Interviewer: What chemical problem does this site on ribosomal protein S1 from Actinomycetes pose?

Designer: It mixes exposed aromatic and aliphatic side chains with charged residues and polar backbone. A binder has to cover the greasy parts while leaving the polar groups a partner or access to water. All structures and binding effects here are computed estimates, with no experiment behind them.

Interviewer: The target sequence is: MGEKARSDARRAFLCALQNGQVRKGVVSSVVDFGAFVELGGVDGLVSVPNLSWRRFDHPSEVVRVGQEITVTVLQVDVEREQVSLSLKALQPDPLQQFARTQLGRFLSGRVTKVAPIGVFVGVHEGVEGLVPLSEFTAHNIDDPEQVLQLGDEVVVQVVDINIDTRRVSFALQAGKGPIAT

The starting design, a 70-residue helical minibinder, is: QYYTEDELLYYLDQLRRDYAIIQELFFFILYDLHKKGDKKLLKKVMKLYKKFKKYFFKIKKKILKLYKKR

This is the structural model for those sequences.
């Protein structure tokens, strides 16, 4: 098969791909910005933000060369012969799962940051929310550091979840202050 | 000039969206360089992307410090 016939076949394969398609492929290489996946006609890229809902330091923590994975086609650029893929789009979004089950609930969490706008608290793997400054001033606390320090355990109520902005808002539990475990 | 909590969170969301656009442009370039096998230029562009990432997170931290509602 000549070079022009291979190029024509590759472009035909690209033109047949559709956004939203679910395809199986084999990881052909793992690089610092993502993973290349052989689709049988071209290689596509699962970039870093499309690999996993969970944090990781390098794509090799998520996939390995030779691994068969199932991906969603995000975008096809026929002119540049680039295919953008997602691995995580086929996995449940942890924030959506959290939103379905935890709104209104009281959760134990740990202070992850004290900032001018309030206190950030981590409550589940991958979920962090904000106790806004207004919660503290409503309890006559001018400075959140009077009652909460980085690393403290605290009980918070889930009062709002915005999936689009990926923000979670908390209220302090009545009975205030740091809660030692 | 003080921002409310809602205004600050709005601007941080806009910054996150702008970051994603710039990140995608880096991925287009890196993808192309990887296909061409230009390892030298790929390494240089990857270095620039890593600097961009560091700078973005420094800006985010500074914006959070500008909130002075009292």
């Amino acid at each position: 098969m000549g070079e022009k016939a291979r190029s024509d076949a590759r472009r035909a394969f690209l033109c047949a791909l559709q956004n939203g398609q679910v395809r199986k492929g084999v990881v052909s290489s793992v690089v610092d910005f993502g993973a290349f996946v052989e689709l049988g006609g071209v290689d596509g890229l699962v970039s870093v933000p499309n690999l996993s809902w969970r944090r990781f330091d390098h794509p090799s923590e998520v996939v390995r060369v030779g691994q068969e994975i199932t991906v969603t086609v995000l975008q096809v650029d026929v002119e540049r012969e680039q295919v953008s893929l997602s691995l995580k789009a086929l996995q449940p979004d942890p924030l959506q799962q959290f939103a379905r089950t935890q709104l209104g609930r009281f959760l134990s969490g740990r202070v992850t940051k004290v900032a001018p706008i309030g206190v950030f608290v981590g409550v589940h793997e991958g979920v962090e929310g904000l106790v806004p400054l207004s919660e503290f001033t409503a309890h006559n606390i001018d400075d959140p550091e009077q009652v909460l320090q980085l690393g403290d355990e605290v009980v918070v109520q889930v009062v709002d979840i915005n999936i689009d902005t990926r923000r979670v808002s908390f209220a302090l539990q009545a009975g205030k202050g740091p809660i030692a475990t | 000039q003080y921002y409310t909590e809602d205004e600050l969170l709005y601007y941080l969301d806009q910054l996150r969206r702008d970051y994603a656009i710039i990140q995608e442009l880096f991925f287009f370039i890196l993808y192309d360089l990887h296909k061409k096998g230009d390892k030298k230029l790929l390494k240089k562009v990857m270095k620039l992307y890593k600097k961009f990432k560091k700078y973005f997170f420094k800006i985010k931290k500074k914006i959070l410090k500008l909130y002075k509602k009292r």

What happens when binder leucine 9 goes to aspartate and glutamine 23 to tryptophan?

Designer: The mutant is predicted to bind far worse, so the parent sequence stays. Leu9 lies against target Arg167, with a backbone hydrogen bond to it, while Gln23 grazes target Pro49. The mutant cannot be placed reliably on the target, and either mutation could be responsible.

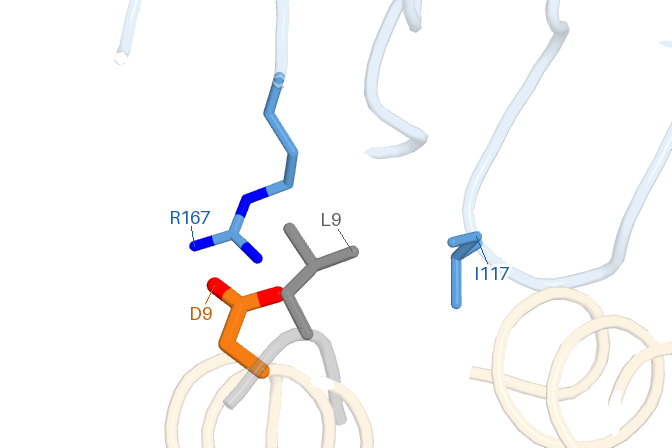
Leucine 9 to aspartate, overlaid on the parent's pose near target Ile117 and Arg167, with the old side chain gray, the new one orange and target residues blue. In every panel, a dashed line is a polar contact in that particular model; the description keeps to bonds found in a majority of the models.

Interviewer: What about methionine 46 to phenylalanine, in the second helix?

Designer: It ranks worse. Both side chains touch target Asp32 and Phe33, but binder Lys50 loses its salt bridge to Asp32. The rigid ring may fit less easily than flexible methionine, despite new contacts from binder Leu42 to Phe33 and binder Glu5 to the backbone of target Leu133.

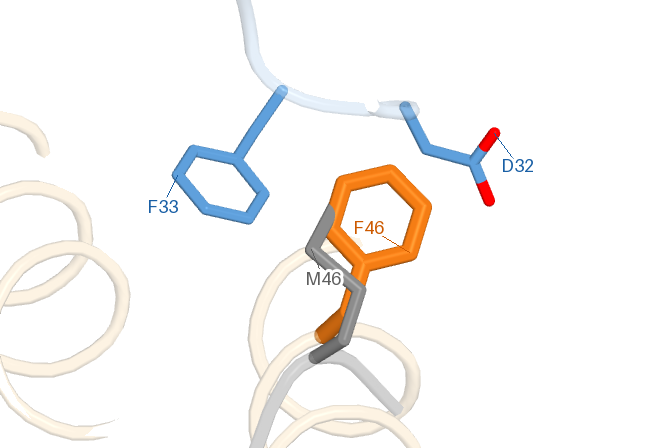
Methionine 46 to phenylalanine, beside target Asp32 and Phe33.

Interviewer: And tyrosine 31 to asparagine, in the first helix?

Designer: The calculation disfavors it. Tyr31 rests against target Phe36, Gly44, Leu45 and Gln82 and hydrogen bonds to the backbone of Asp43 and Val83. Asparagine loses those bonds and the Gly44 contact, probably because it is too short. New contacts elsewhere, with target Thr165 and Phe33, do not compensate.

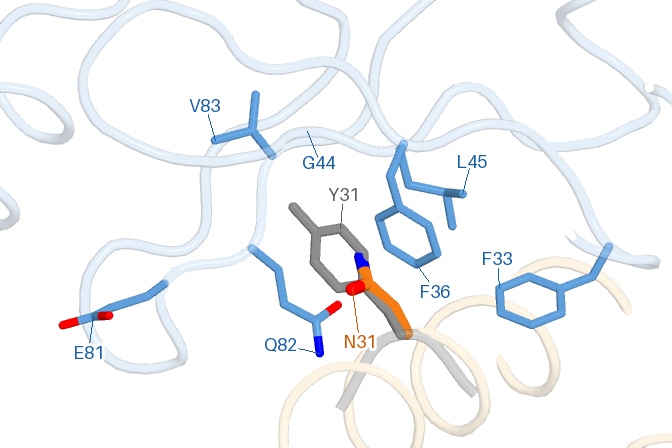
Tyrosine 31 to asparagine, among target Phe36, Gly44, Leu45, Gln82 and Val83.

Interviewer: Next door, how does leucine 30 to phenylalanine fare?

Designer: It ranks far worse. Leu30 leans on target Phe33, and with phenylalanine there is no dependable model of the complex. Aromatic rings can pair well, but this spot may not suit the larger, flatter shape.

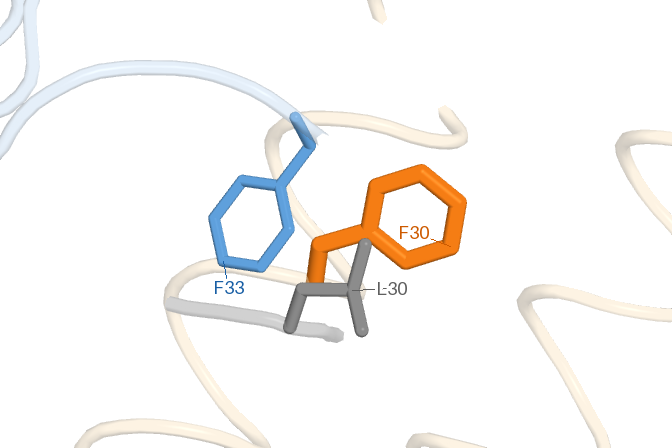
Leucine 30 to phenylalanine, beside target Phe33.

Interviewer: What does glutamine 23 to tyrosine do?

Designer: Predicted binding is far worse. This first-helix glutamine only brushes target Pro49, yet the mutant's placement becomes uncertain. So light a contact doesn't explain that, though trouble accommodating a large ring would also fit the earlier tryptophan mutant.

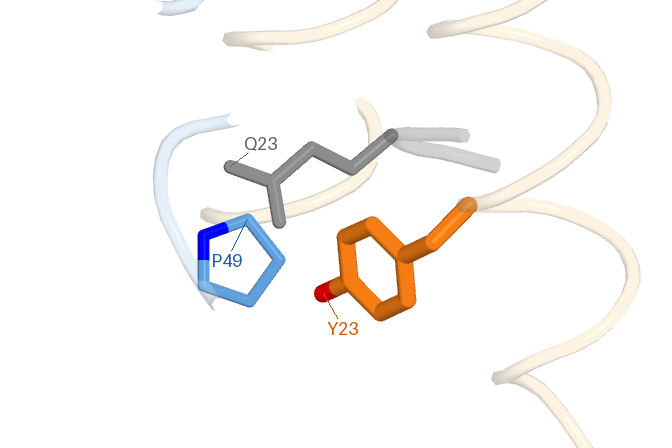
Glutamine 23 to tyrosine, near target Pro49.

Interviewer: And tyrosine 67 to phenylalanine, in the loop near the binder's end?

Designer: This mutant is predicted to bind better and becomes the parent sequence. Either ring contacts target Pro116, Ile117 and Leu133, and binder Glu5 now reaches Ile117 too. The mutation removes only the hydroxyl, so the ring may settle more easily on this nonpolar patch without it.

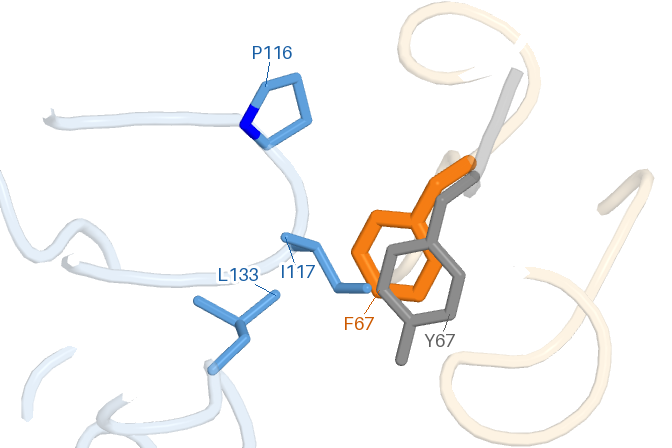
Tyrosine 67 to phenylalanine, with target Pro116, Ile117 and Leu133.

Interviewer: From there, what about glutamate 5 to arginine with leucine 30 to valine?

Designer: The pair is strongly disfavored by the calculation. In the parent sequence, Glu5, early in the first helix, touches target Ile117 and Pro132, and Leu30 meets target Phe33. The mutant has no trustworthy bound arrangement. Arginine reverses a charge and valine shortens a side chain, but their effects can't be separated.

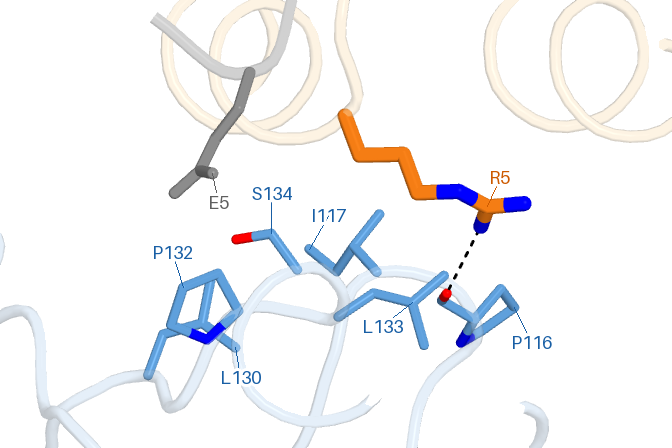
Glutamate 5 to arginine, near target Ile117, Pro132 and Leu133.

Interviewer: How about phenylalanine 28 to isoleucine, in the first helix?

Designer: It ranks better and is carried forward. The backbone hydrogen bond to target Gln82 remains, while the side chain's contact shifts from Gln82 to target Arg80. Arginine has a nonpolar stretch beneath its charged tip, which may suit a compact aliphatic neighbor.

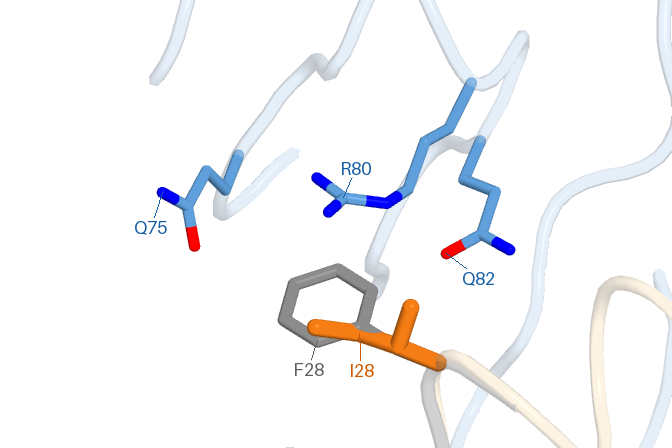
Phenylalanine 28 to isoleucine, with target Gln75, Arg80 and Gln82.

Interviewer: What comes of leucine 9 to phenylalanine?

Designer: The ranking is essentially unchanged, so the parent sequence keeps leucine. Both residues touch target Ile117 and Arg167. The ring adds target Leu130, but the backbone hydrogen bond to Arg167 disappears, and the gain and loss may cancel.

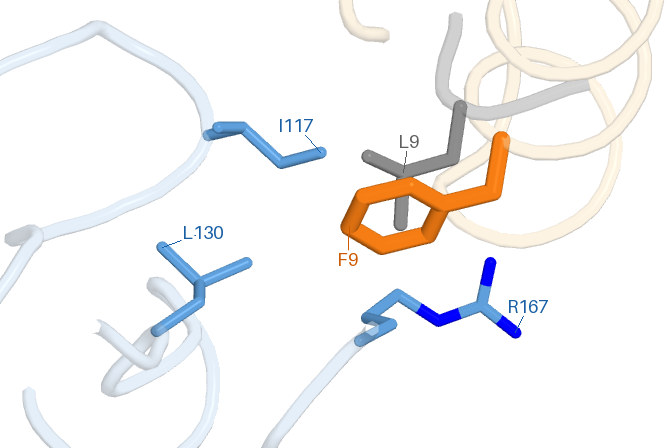
Leucine 9 to phenylalanine, with target Ile117, Leu130 and Arg167.

Interviewer: And glutamate 5 to leucine together with leucine 9 to phenylalanine?

Designer: The calculation favors this mutant, and both mutations enter the parent sequence. Position 5 moves from target Pro132 to Ile117, while Phe9 touches Ile117 and Arg167 without the backbone bond. Binder Lys69 gains contact with target Leu133, and binder His34 loses a hydrogen bond to target Ser29. Since Phe9 alone is neutral, Leu5 seems to make the difference, by itself or with Phe9, plausibly by replacing a charge beside a greasy patch.

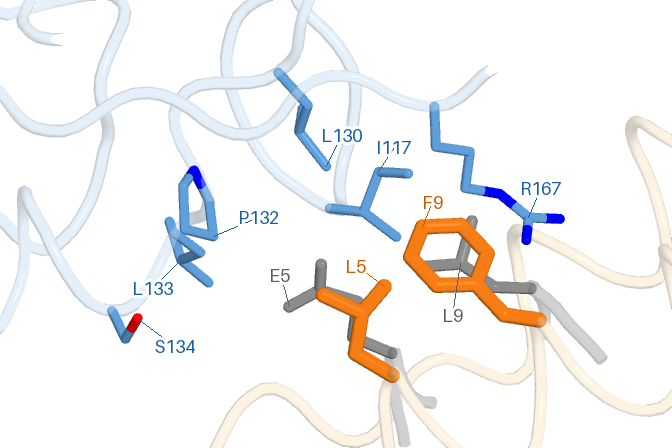
Glutamate 5 to leucine and leucine 9 to phenylalanine, near target Ile117, Pro132 and Arg167.

Interviewer: What if the mutation is now phenylalanine 67 to tyrosine?

Designer: That is predicted to bind far worse. Phe67 covers target Pro116, Ile117 and Leu133, whereas tyrosine now makes no lasting contact. Binder Lys69 also leaves Leu133, although binder Lys68 reaches Pro116. Tyrosine does occupy this patch in the starting design, so the cost of its hydroxyl appears to depend on the surrounding sequence.

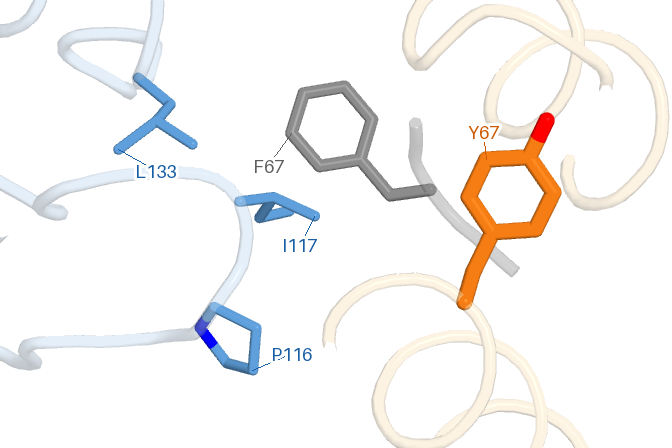
Phenylalanine 67 to tyrosine, with target Pro116, Ile117 and Leu133.

Interviewer: How does leucine 30 to lysine do?

Designer: It ranks far worse. Leucine's contact with target Phe33 gives way to a complex too uncertain to interpret. Partly burying a charge could be costly, and since phenylalanine also fares badly, the position seems sensitive to both shape and polarity.

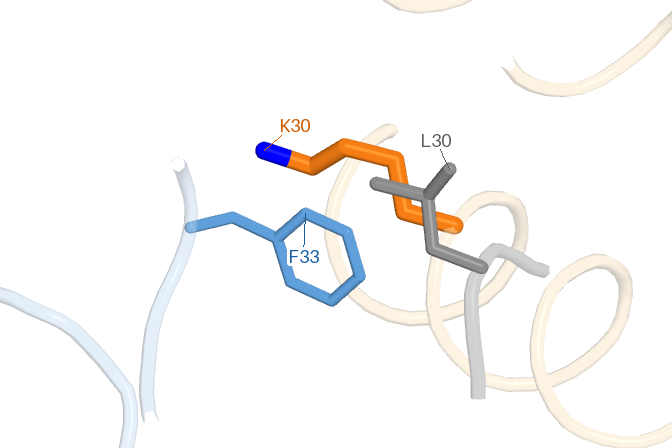
Leucine 30 to lysine, beside target Phe33.

Interviewer: What about aspartate 13 to serine with methionine 46 to glycine?

Designer: The calculation strongly disfavors them. Asp13, in the first helix, forms a salt bridge with target Arg167, and Met46 lies against target Asp32 and Phe33. Neither replacement keeps a stable contact. Binder Phe67 also loses target Pro116 and Leu133, though binder Lys50 gains packing against Asp32. The lost charge pair, the lost nonpolar surface and glycine's tendency to loosen helices could each contribute.

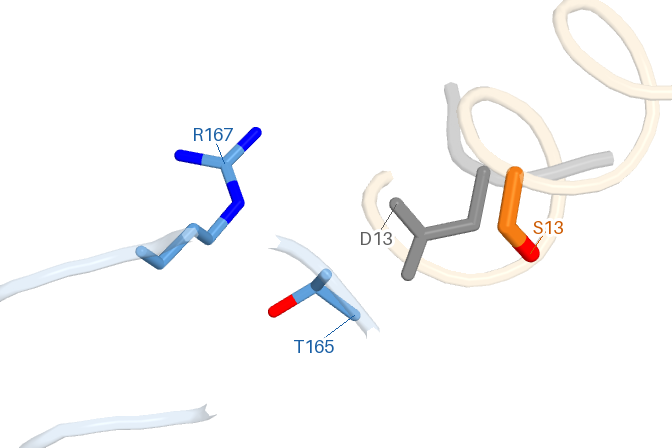
Aspartate 13 to serine, near target Thr165 and Arg167.

Interviewer: And phenylalanine 67 to histidine?

Designer: Predicted binding is about the same, and Phe67 stays. Histidine keeps target Ile117 and Leu133 but loses Pro116, and binder Lys69 loses Leu133. A polar ring is therefore tolerated, which suggests that tyrosine's problem is its protruding hydroxyl more than polarity in general.

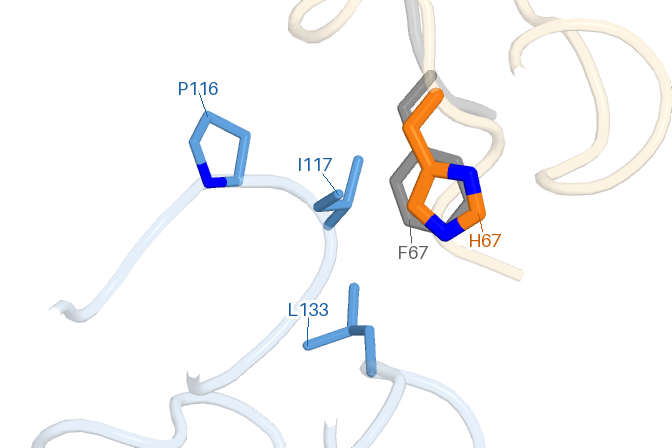
Phenylalanine 67 to histidine, with target Pro116, Ile117 and Leu133.

Interviewer: What happens with tyrosine 31 to tryptophan?

Designer: The mutant ranks far worse. Tryptophan still touches target Phe36, Gly44, Leu45 and Gln82 and lies against Val83, but the hydrogen bonds to the Asp43 and Val83 backbone vanish. Relief of a close approach between binder Arg16 and target Arg167, both positive, doesn't rescue it. Asparagine loses the same bonds, so a well-placed hydroxyl probably matters here.

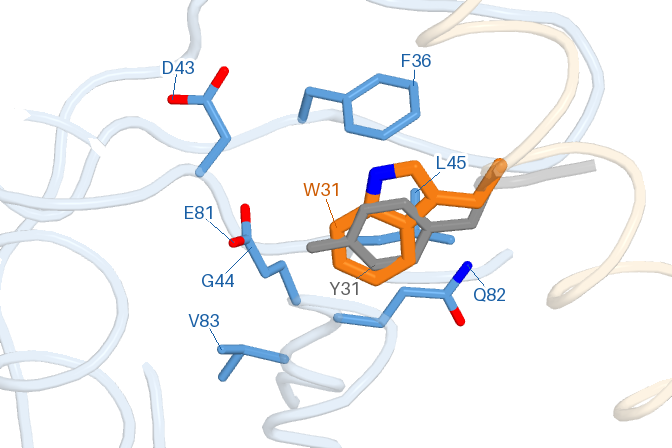
Tyrosine 31 to tryptophan, among target Phe36, Asp43, Leu45, Gln82 and Val83.

Interviewer: And lysine 35 to glycine, late in the first helix?

Designer: It ranks about level, so the parent sequence keeps lysine. Lys35 hydrogen bonds to the backbone of target Arg80 and Glu81, while glycine has no persistent contact. Elsewhere, binder Lys69 picks up target Pro116. Bonds made by a flexible lysine may offer little advantage over bonds to water.

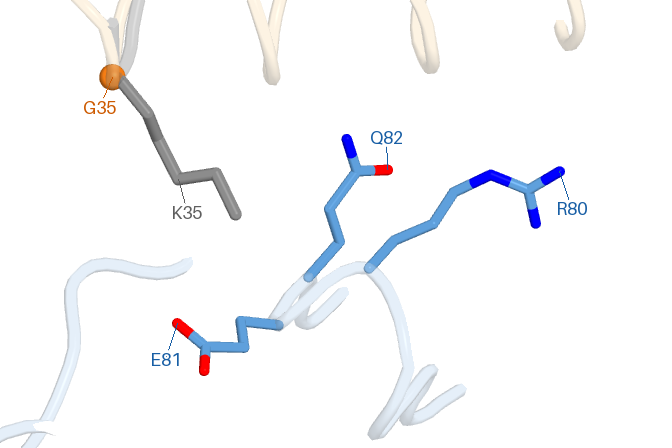
Lysine 35 to glycine, near target Arg80, Glu81 and Gln82.

Interviewer: Which design ranks best overall?

Designer: The one combining glutamate 5 to leucine, leucine 9 to phenylalanine, phenylalanine 28 to isoleucine and tyrosine 67 to phenylalanine. It is predicted to bind far better than the start, with a confidently modeled interface.

Its sequence is: QYYTLDELFYYLDQLRRDYAIIQELFFIILYDLHKKGDKKLLKKVMKLYKKFKKYFFKIKKKILKLFKKR

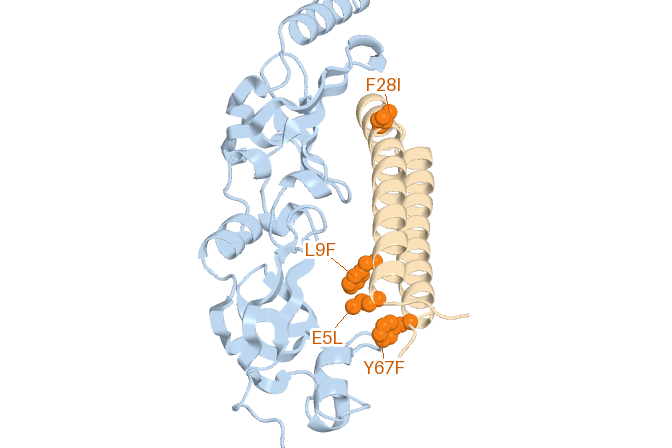
The whole final complex, with the target pale blue, the binder pale orange and side chains that differ from the start as orange spheres.

Interviewer: So what does this target want from a binder?

Designer: The predictions favor well-fitted nonpolar cover in two regions. Around target Ile117, that comes from binder Leu5, Phe9, Leu64 and Phe67, with histidine tolerated at 67 and no separate advantage shown for phenylalanine over leucine at 9. Around target Phe33, it comes from binder Phe27, Leu30 and Met46, although Phe27, like Leu64, is supported by its contacts alone. Beside target Arg80, isoleucine is favored over phenylalanine at binder position 28.

Among polar contacts, the predictions most clearly favor binder Tyr31, which both lies against target Phe36 and bonds to the target backbone, whereas Lys35 appears dispensable. The salt bridges from binder Asp13 to target Arg167 and binder Lys50 to target Asp32 look worth keeping, though neither is tested alone.

On the binder, the calculations argue against large rings at 23, phenylalanine at 30 or 46, lysine at 30, tyrosine at 67, and replacements at 31 that give up its hydrogen bonds to the target backbone.